# Designing a nanobody against integration host factor subunit alpha

The target is integration host factor subunit alpha from Buchnera aphidicola.

Target sequence: MVLTKAEIAENLFEKLQLTKRDSKKFVEFFFEEMRNCLENGENVKLSGFGNFELKNKKERPGRNPKTGQNVLIKARRVVRFKAGQKLKKDIQRHLKYKK

Starting nanobody, numbered sequentially along the chain: QVQLVESGGGLVQPGGSLRLSCAASGSFSIGDILGWYRQAPGEQRESVASMLSTGYSTYADSVKGRFTISRDNAKNTVALQMNSLKPEDTAVYYCHAFRFGLEGDLSYWGQGTQVTVSS

A model of the two together, with the target as the first chain:
Amino acid sequence: MVLTKAEIAENLFEKLQLTKRDSKKFVEFFFEEMRNCLENGENVKLSGFGNFELKNKKERPGRNPKTGQNVLIKARRVVRFKAGQKLKKDIQRHLKYKK
Amino acid sequence: QVQLVESGGGLVQPGGSLRLSCAASGSFSIGDILGWYRQAPGEQRESVASMLSTGYSTYADSVKGRFTISRDNAKNTVALQMNSLKPEDTAVYYCHAFRFGLEGDLSYWGQGTQVTVSS
């Protein structure tokens, strides 16, 4: 069971009295805004949820795990999500109820 | 919790203008959907205008071209500029904030401000 952008848009349609078209656009524009921030080198903070943080990774030697051959891992910028304290706490409460 | 307080309502003649403002006690997030709704006596509350923090906004067909929603992130406010007002725009106007996510309270409402358009 996986929450999708389409399901988020359906929830917005139901809750905000918007057309389905506008609800879909709100979801699309939300993610586009996050993408643009990250492309411009800015982190994204979602209050009560967590942060999307940019990190620069240096070029380093590595190994192909199937062949064992040495390969070069290129320098790159990656995005990491760091869950906020509220989210970390909330997901532990869900474990309690699964048992 | 976010508290929302509307201001700027009042009595105005047809064709006039008003600017509603909504101040928040807490910070808005980048993904919040901010909006204005209205309710006339005996009718259901209806969407008037909504927007994301930047970029996309939408309007009810009945107010397109006359109303403009805007946001001031520095002042933590959202505004509705209402031009060419008509008697059918008479209603209580509510500021609304909706937050994406799985957290409990996804929806915050103000207490409302009366707008009356009458000669």

All structures and outcomes here are computed, and none has been confirmed by experiment.

## Ser50Asn/Leu52Met

What is the expected effect of Ser50Asn/Leu52Met on binding? It is expected to enhance it. In CDR2, Asn50 keeps serine's contact with target Phe26 and adds Leu18, while Met52 covers the same target Phe26, Phe29 and Phe30 as leucine. Extra reach and flexibility may suit this aromatic helix face, although binder Thr58 loses its hydrogen bond to target Asp22. This variant becomes the template, the design that subsequent replacements build on.

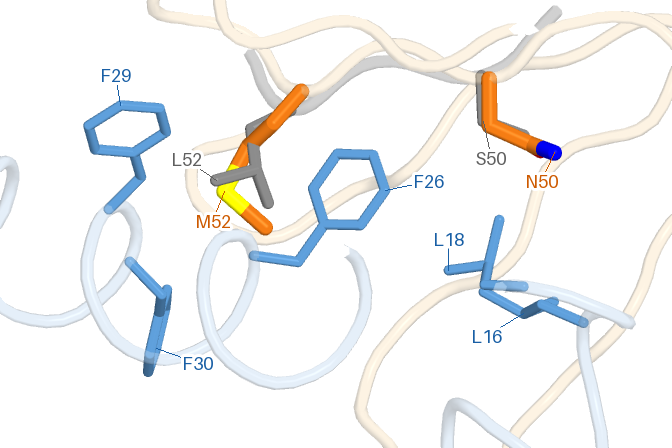
Ser50Asn/Leu52Met beside target Leu18, Phe26, Phe29 and Phe30, with old side chains gray, new ones orange and target residues blue. Here and below, any dashes link polar atoms that lie close in one sampled model; only those that persist from model to model count as bonds in the text.

## Thr54Asn/Phe98Thr

Up, down or flat: where does predicted binding go after Thr54Asn/Phe98Thr? Sharply down, with no reliable pose. In the template, CDR2's Thr54 touches target Glu33, and CDR3's Phe98 lies against target Leu12, Lys15 and Leu16. A small, polar threonine probably cannot cover those leucines as the ring does.

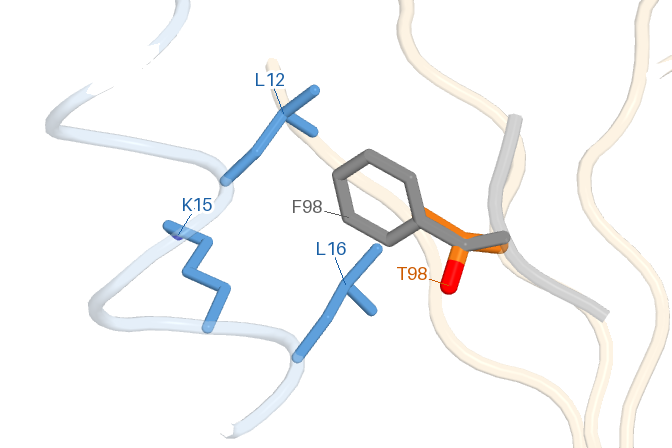
Phe98Thr overlaid on the template's pose, near target Leu12, Lys15 and Leu16.

## Asn50Ser/Thr58Ile

Is this binder improved by Asn50Ser/Thr58Ile? It appears not; predicted binding worsens greatly, and the placement becomes uncertain. Serine presumably gives up asparagine's reach to target Leu18. Yet the starting design docks with serine, so isoleucine may also crowd target Asp22 and Phe26, where CDR2's Thr58 rests.

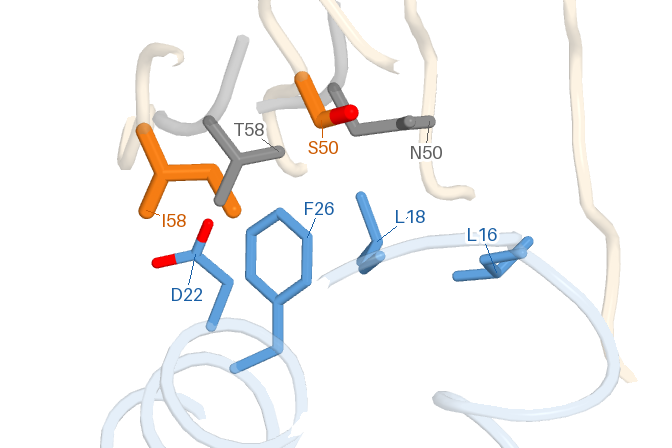
Asn50Ser/Thr58Ile with target Leu18, Asp22 and Phe26.

## Asn50Asp/Thr58Ser/Phe100Thr/Glu103Asp

What should Asn50Asp/Thr58Ser/Phe100Thr/Glu103Asp do to binding? A large loss is expected, and no dependable pose emerges. Asp50 would bring charge beside target Leu18 and Phe26. The other replacements shrink side chains that touch the target: Thr58 at Asp22 and Phe26, Phe100 at Leu12, and Glu103 at Lys86. Any could contribute.

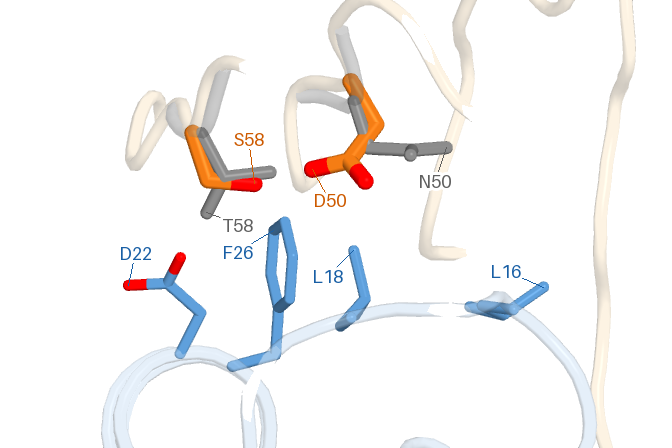
Asn50Asp/Thr58Ser overlaid on the template's pose, near target Leu18, Asp22 and Phe26.

## Tyr56Met/Glu103Tyr/Asp105Leu

Does predicted binding rise, fall or hold after Tyr56Met/Glu103Tyr/Asp105Leu? It falls. In CDR2, Met56 keeps tyrosine's contacts with target Lys25, Phe26 and Phe29 but loses Asp22, hydrogen bond included. In CDR3, Tyr103 leaves target Lys86 and only grazes Asp90, while Leu105 brushes target Leu12. These faint additions apparently fail to offset the losses.

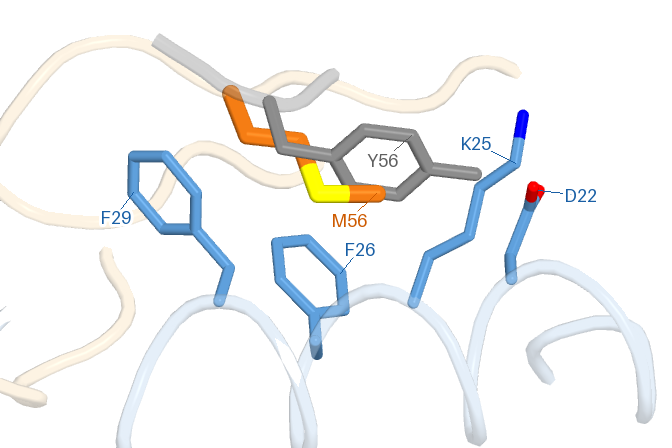
Tyr56Met with target Asp22, Lys25, Phe26 and Phe29.

## Tyr56Asp/His96Leu

Does Tyr56Asp/His96Leu make a better binder? Apparently not; predicted binding weakens and the pose is doubtful. Aspartate would put negative charge near target Asp22 and two phenylalanines, a plausible mismatch. CDR3's His96 only skims target Leu16, but its replacement may matter too.

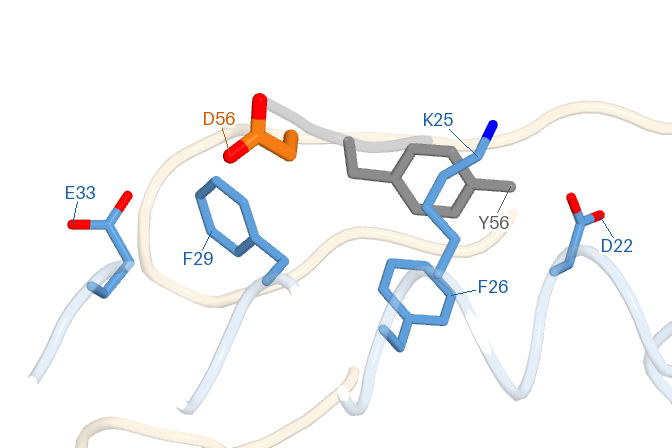
Tyr56Asp among target Asp22, Lys25, Phe26 and Phe29.

## Met52Leu/Tyr56Gly/Leu102Ala/Glu103Arg

How is Met52Leu/Tyr56Gly/Leu102Ala/Glu103Arg expected to affect binding? It should diminish it greatly, and the binder finds no convincing position. Gly56 leaves no side chain for target Phe26 and Phe29, which Met52 also touches. Ala102 trims a leucine that meets target Phe49 and Leu87, and Arg103 would set positive charge beside target Lys86. These likely liabilities cannot be separated.

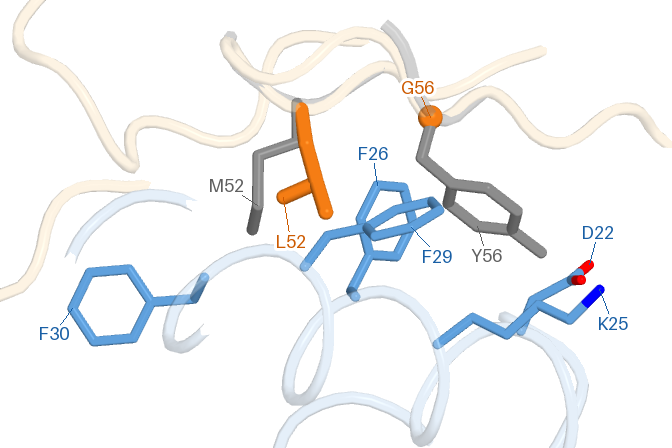
Met52Leu/Tyr56Gly overlaid on the template's pose, near target Phe26, Phe29 and Phe30.

## Ile30Ser/Tyr56Gly

Up, down or flat for predicted binding with Ile30Ser/Tyr56Gly? Far down, with the docking unresolved. In the template, CDR1's Ile30 leans on target Glu33 and Met34, while Tyr56 lies further along that helix. Shrinking both probably removes too much nonpolar surface.

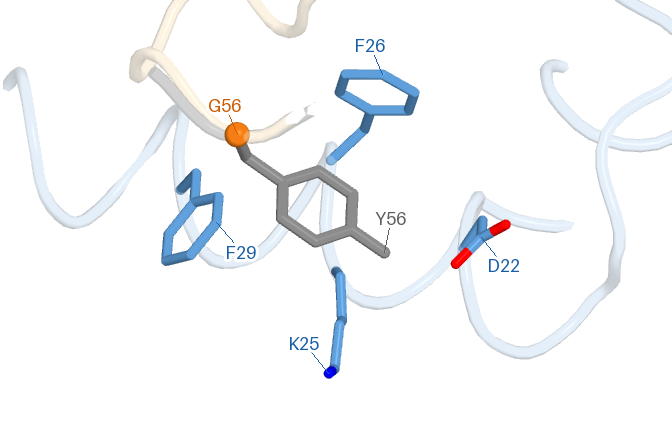
Tyr56Gly overlaid on the template's pose, near target Asp22, Lys25, Phe26 and Phe29.

## Ile30Asn

Is the binder improved by Ile30Asn? It appears not; predicted binding worsens, leaving no trustworthy pose. This replacement comes alone, so the loss belongs to position 30. Asparagine is close to isoleucine in size but polar, which suggests that the surface around target Met34 prefers a hydrophobic partner.

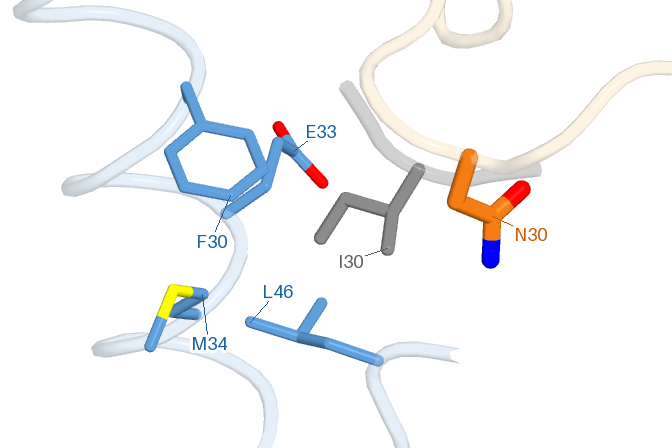
Ile30Asn with target Phe30, Glu33, Met34 and Leu46.

## Phe98Tyr/Asp105Glu

What effect on binding is expected from Phe98Tyr/Asp105Glu? Essentially none. Tyr98 preserves the ring and its contacts with target Leu12, Lys15 and Leu16, so the added hydroxyl seems tolerated. Glu105 makes only glancing contact with target Lys15, where aspartate had no stable partner. The template stays unchanged.

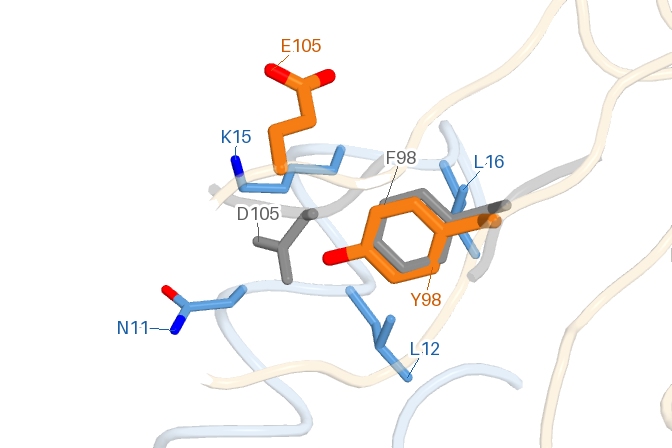
Phe98Tyr/Asp105Glu with target Asn11, Leu12, Lys15 and Leu16.

## Ile30Met/Thr54Lys/Tyr56Arg/Asp105Leu

Which way, if any, does predicted binding move after Ile30Met/Thr54Lys/Tyr56Arg/Asp105Leu? Steeply down, and no clear pose forms. Lys54 and Arg56 could in principle pair with target Glu33 and Asp22, but arginine would also sit near target Lys25 and the phenylalanines. Met30 stays hydrophobic, and Leu105 replaces a residue without lasting target contact, so the cause remains open.

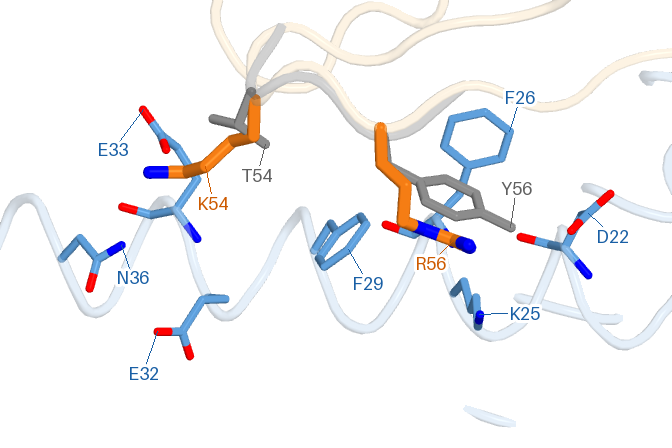
Thr54Lys/Tyr56Arg overlaid on the template's pose, near target Asp22, Lys25, Phe29 and Glu33.

## Gly101Tyr

Does Gly101Tyr improve this binder? It appears so; predicted binding strengthens. Glycine at this CDR3 position has no consistent partner, whereas tyrosine settles against the target's strand residues Leu46 and Phe49 and hydrogen-bonds to the backbone of target Ser47. Covering this hydrophobic patch apparently outweighs the contacts that binder Leu102 and Glu103 lose with target Leu87 and Lys86. This variant becomes the template.

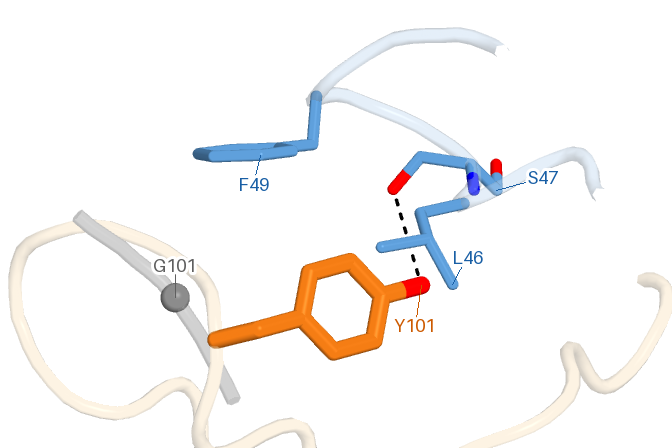
Gly101Tyr with target Leu46, Ser47 and Phe49, the old binder overlaid on the new pose.

## Ser29Ala/Ile33Thr/Tyr56Phe/Leu102Tyr

What is the expected effect of Ser29Ala/Ile33Thr/Tyr56Phe/Leu102Tyr? Much weaker binding, without a credible pose. Ala29 and Phe56 lack the hydroxyls for hydrogen bonds to the target's Lys45 backbone and Asp22, respectively. In CDR1, Thr33 would bring polarity among target Leu12, Leu16 and Phe26, while Tyr102 adds bulk beside target Gly48 and Phe49. No single cause is isolated.

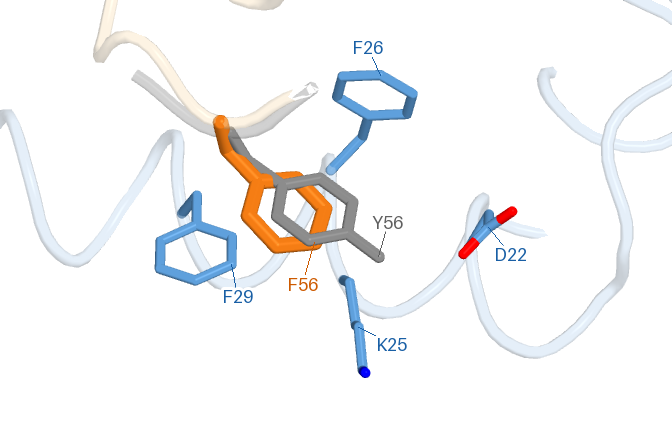
Tyr56Phe overlaid on the template's pose, near target Asp22, Lys25, Phe26 and Phe29.

## Ser29Asp/Tyr56Pro

Up, down or flat: predicted binding after Ser29Asp/Tyr56Pro? About flat. CDR1's Asp29 trades serine's hydrogen bond to the target Lys45 backbone for bonds to the backbone and side chain of target Ser47, and also touches Leu46. Pro56 loses target Asp22 and Lys25 but keeps Phe26 and Phe29. Gains and losses may cancel, and tyrosine's hydrogen bond is evidently dispensable here. The template stands.

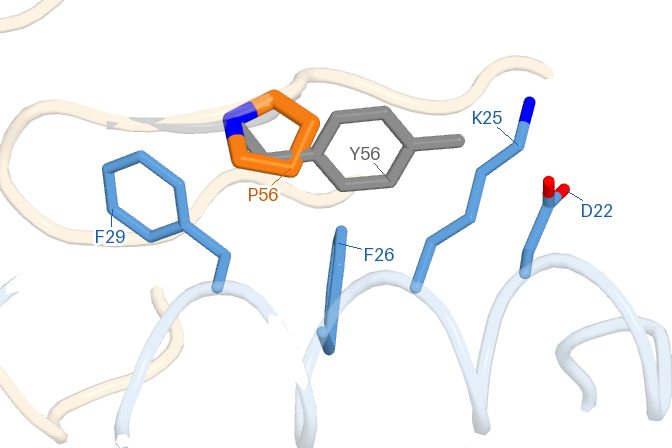
Tyr56Pro with target Asp22, Lys25, Phe26 and Phe29.

## Ile30Trp/Thr54Ser/Tyr56Pro/Thr58Val

Is this binder improved by Ile30Trp/Thr54Ser/Tyr56Pro/Thr58Val? The prediction says so. Trp30 retains target Phe30, Glu33 and Met34, extends to Val44 and Leu46, and hydrogen-bonds to the Lys45 backbone. Its broad ring bridges helix and strand, a likely though unproven source of the gain.

Ser54 leaves target Glu33 and just brushes Phe29. Pro56 touches target Lys25, Phe26 and Phe29 without tyrosine's hydrogen bond, and Val58 keeps threonine's contacts with target Asp22 and Phe26. All four enter the template.

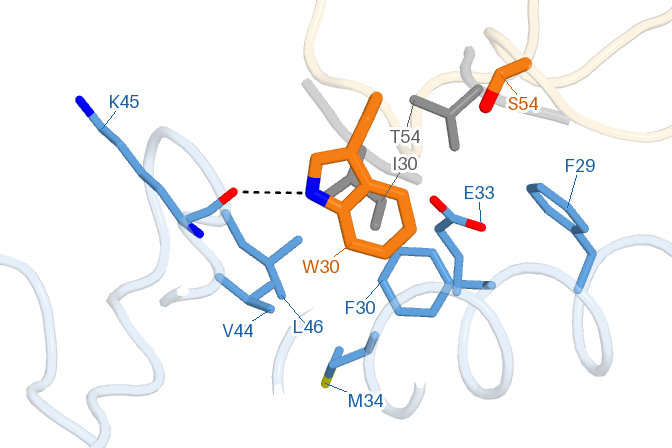
Ile30Trp/Thr54Ser with target Phe29, Phe30, Glu33, Met34, Val44, Lys45 and Leu46.

## Phe100Leu/Tyr101Arg

What should we expect of binding with Phe100Leu/Tyr101Arg? A decline. Leu100 keeps target Phe30 but loses Ile8 and Leu12. Arg101 gives up target Phe30, Leu46 and Phe49 for a light touch on Ser47. Binder Trp30 and framework Arg45 also lose hydrogen bonds to target Lys45 and Gln17. This hydrophobic surface seems better served by the two rings.

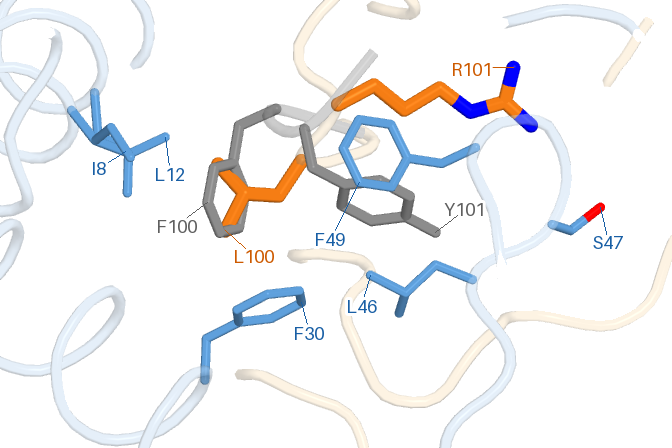
Phe100Leu/Tyr101Arg with target Ile8, Leu12, Phe30, Leu46, Ser47 and Phe49.

## Ser29Arg/Met52Leu/Tyr101Gly

Is predicted binding higher, lower or level after Ser29Arg/Met52Leu/Tyr101Gly? Much lower. Arg29, replacing a serine now without a regular partner, scarcely reaches target Ser47. Leu52 loses target Phe30, as does binder Phe100, and Gly101 abandons target Phe30, Leu46 and Phe49. The hydrogen bonds from binder Trp30 and Arg45 vanish too. Uncovering the patch around target Phe30 probably explains much of the drop.

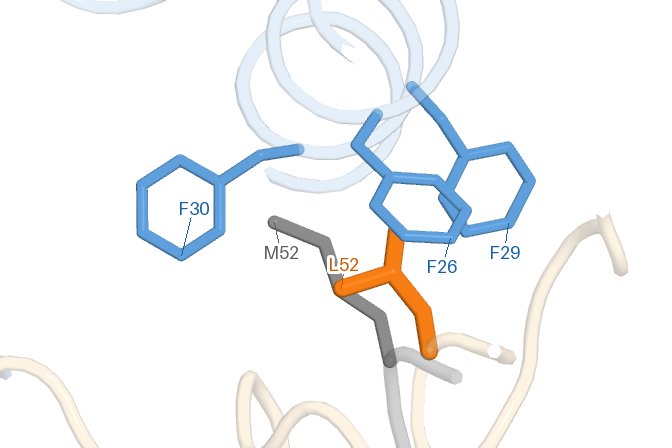
Met52Leu with target Phe26, Phe29 and Phe30.

## Met52Leu/Tyr101Gly

Does Met52Leu/Tyr101Gly improve the binder? It appears not; predicted binding worsens greatly even without Arg29. Leu52 again misses target Phe30, Gly101 vacates tyrosine's patch, and the same hydrogen bonds disappear. Binder Leu102 also leaves target Gly48, and binder Lys64 approaches the like-charged target Arg21. Since Tyr101 helped on its own, its removal probably contributes.

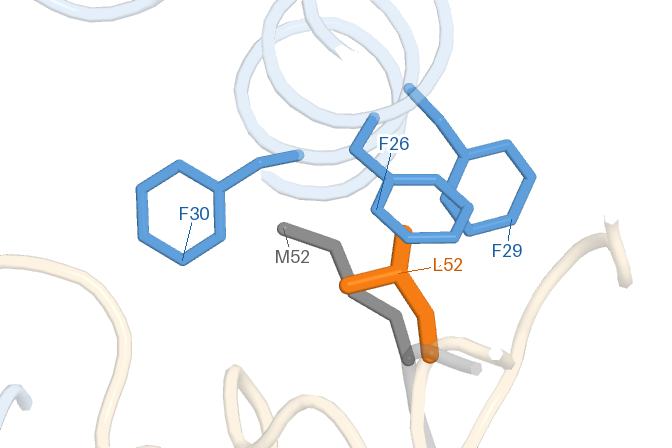
Met52Leu beside target Phe26, Phe29 and Phe30.

## Phe28Leu/Ser29Asp/Leu102Thr

What is the expected effect of Phe28Leu/Ser29Asp/Leu102Thr on binding? It is expected to enhance it. CDR1's position 28 has no persistent target contact before or after. Asp29 gains hydrogen bonds to both backbone and side chain of target Ser47, suiting that polar loop. Thr102 only skims target Ser47 and Gly48, where leucine lay against Gly48 and Phe49, and binder Tyr101 also loses target Phe49. The new bonds may compensate, but Asp29 made them earlier in a variant with no net gain, so credit is uncertain. All three are kept.

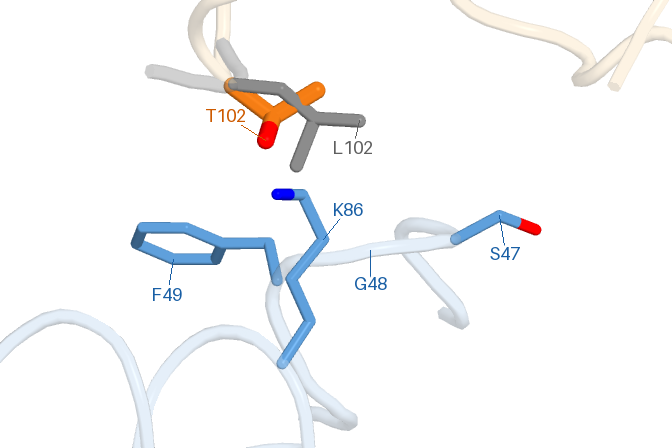
Leu102Thr with target Ser47, Gly48, Phe49 and Lys86.

## What this target wants from a binder

The best design carries Phe28Leu/Ser29Asp/Ile30Trp/Ser50Asn/Leu52Met/Thr54Ser/Tyr56Pro/Thr58Val/Gly101Tyr/Leu102Thr. It is predicted to bind far better than the start, with moderate confidence in the modelled interface.

Final sequence: QVQLVESGGGLVQPGGSLRLSCAASGSLDWGDILGWYRQAPGEQRESVANMMSSGPSVYADSVKGRFTISRDNAKNTVALQMNSLKPEDTAVYYCHAFRFYTEGDLSYWGQGTQVTVSS

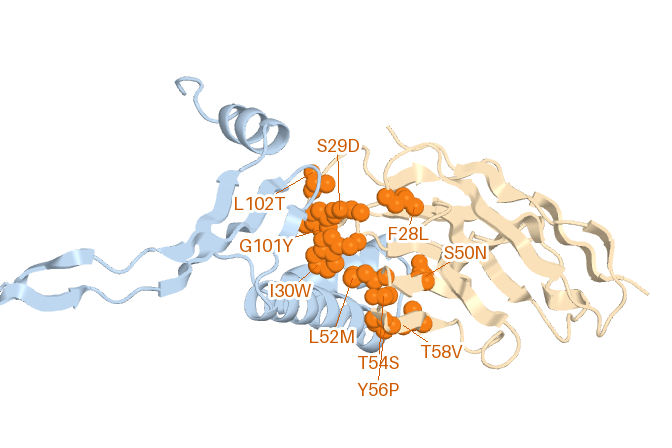
The final complex, with the target pale blue, the binder pale orange and side chains that differ from the start as orange spheres.

The predictions favor broad hydrophobic coverage of the target's helices and neighboring strand. Binder Trp30 and Tyr101 both reach target Phe30 and Leu46, and positions 30 and 101 are the only ones tested singly. Binder Ile33, Phe100 and an aromatic ring at 98 cover the patch around target Leu12, while flexible Met52 and compact Pro56 and Val58 line the face bearing target Phe26.

At the edges, the favored design uses polar groups: Asp29 bonds to target Ser47, Asn50 reaches target Leu18, and framework Tyr37 bonds to the backbone of target Leu16. Binder Lys64 remains near target Arg21, a possible repulsion.

The predictions argue against a small polar residue at binder position 30 and against glycine at 101. With less certainty, because these replacements came in groups, they also disfavor removing the rings at 98 and 100, placing glycine at 56, or putting charge at 50, 56 or 101, where it would face the target's hydrophobic side chains.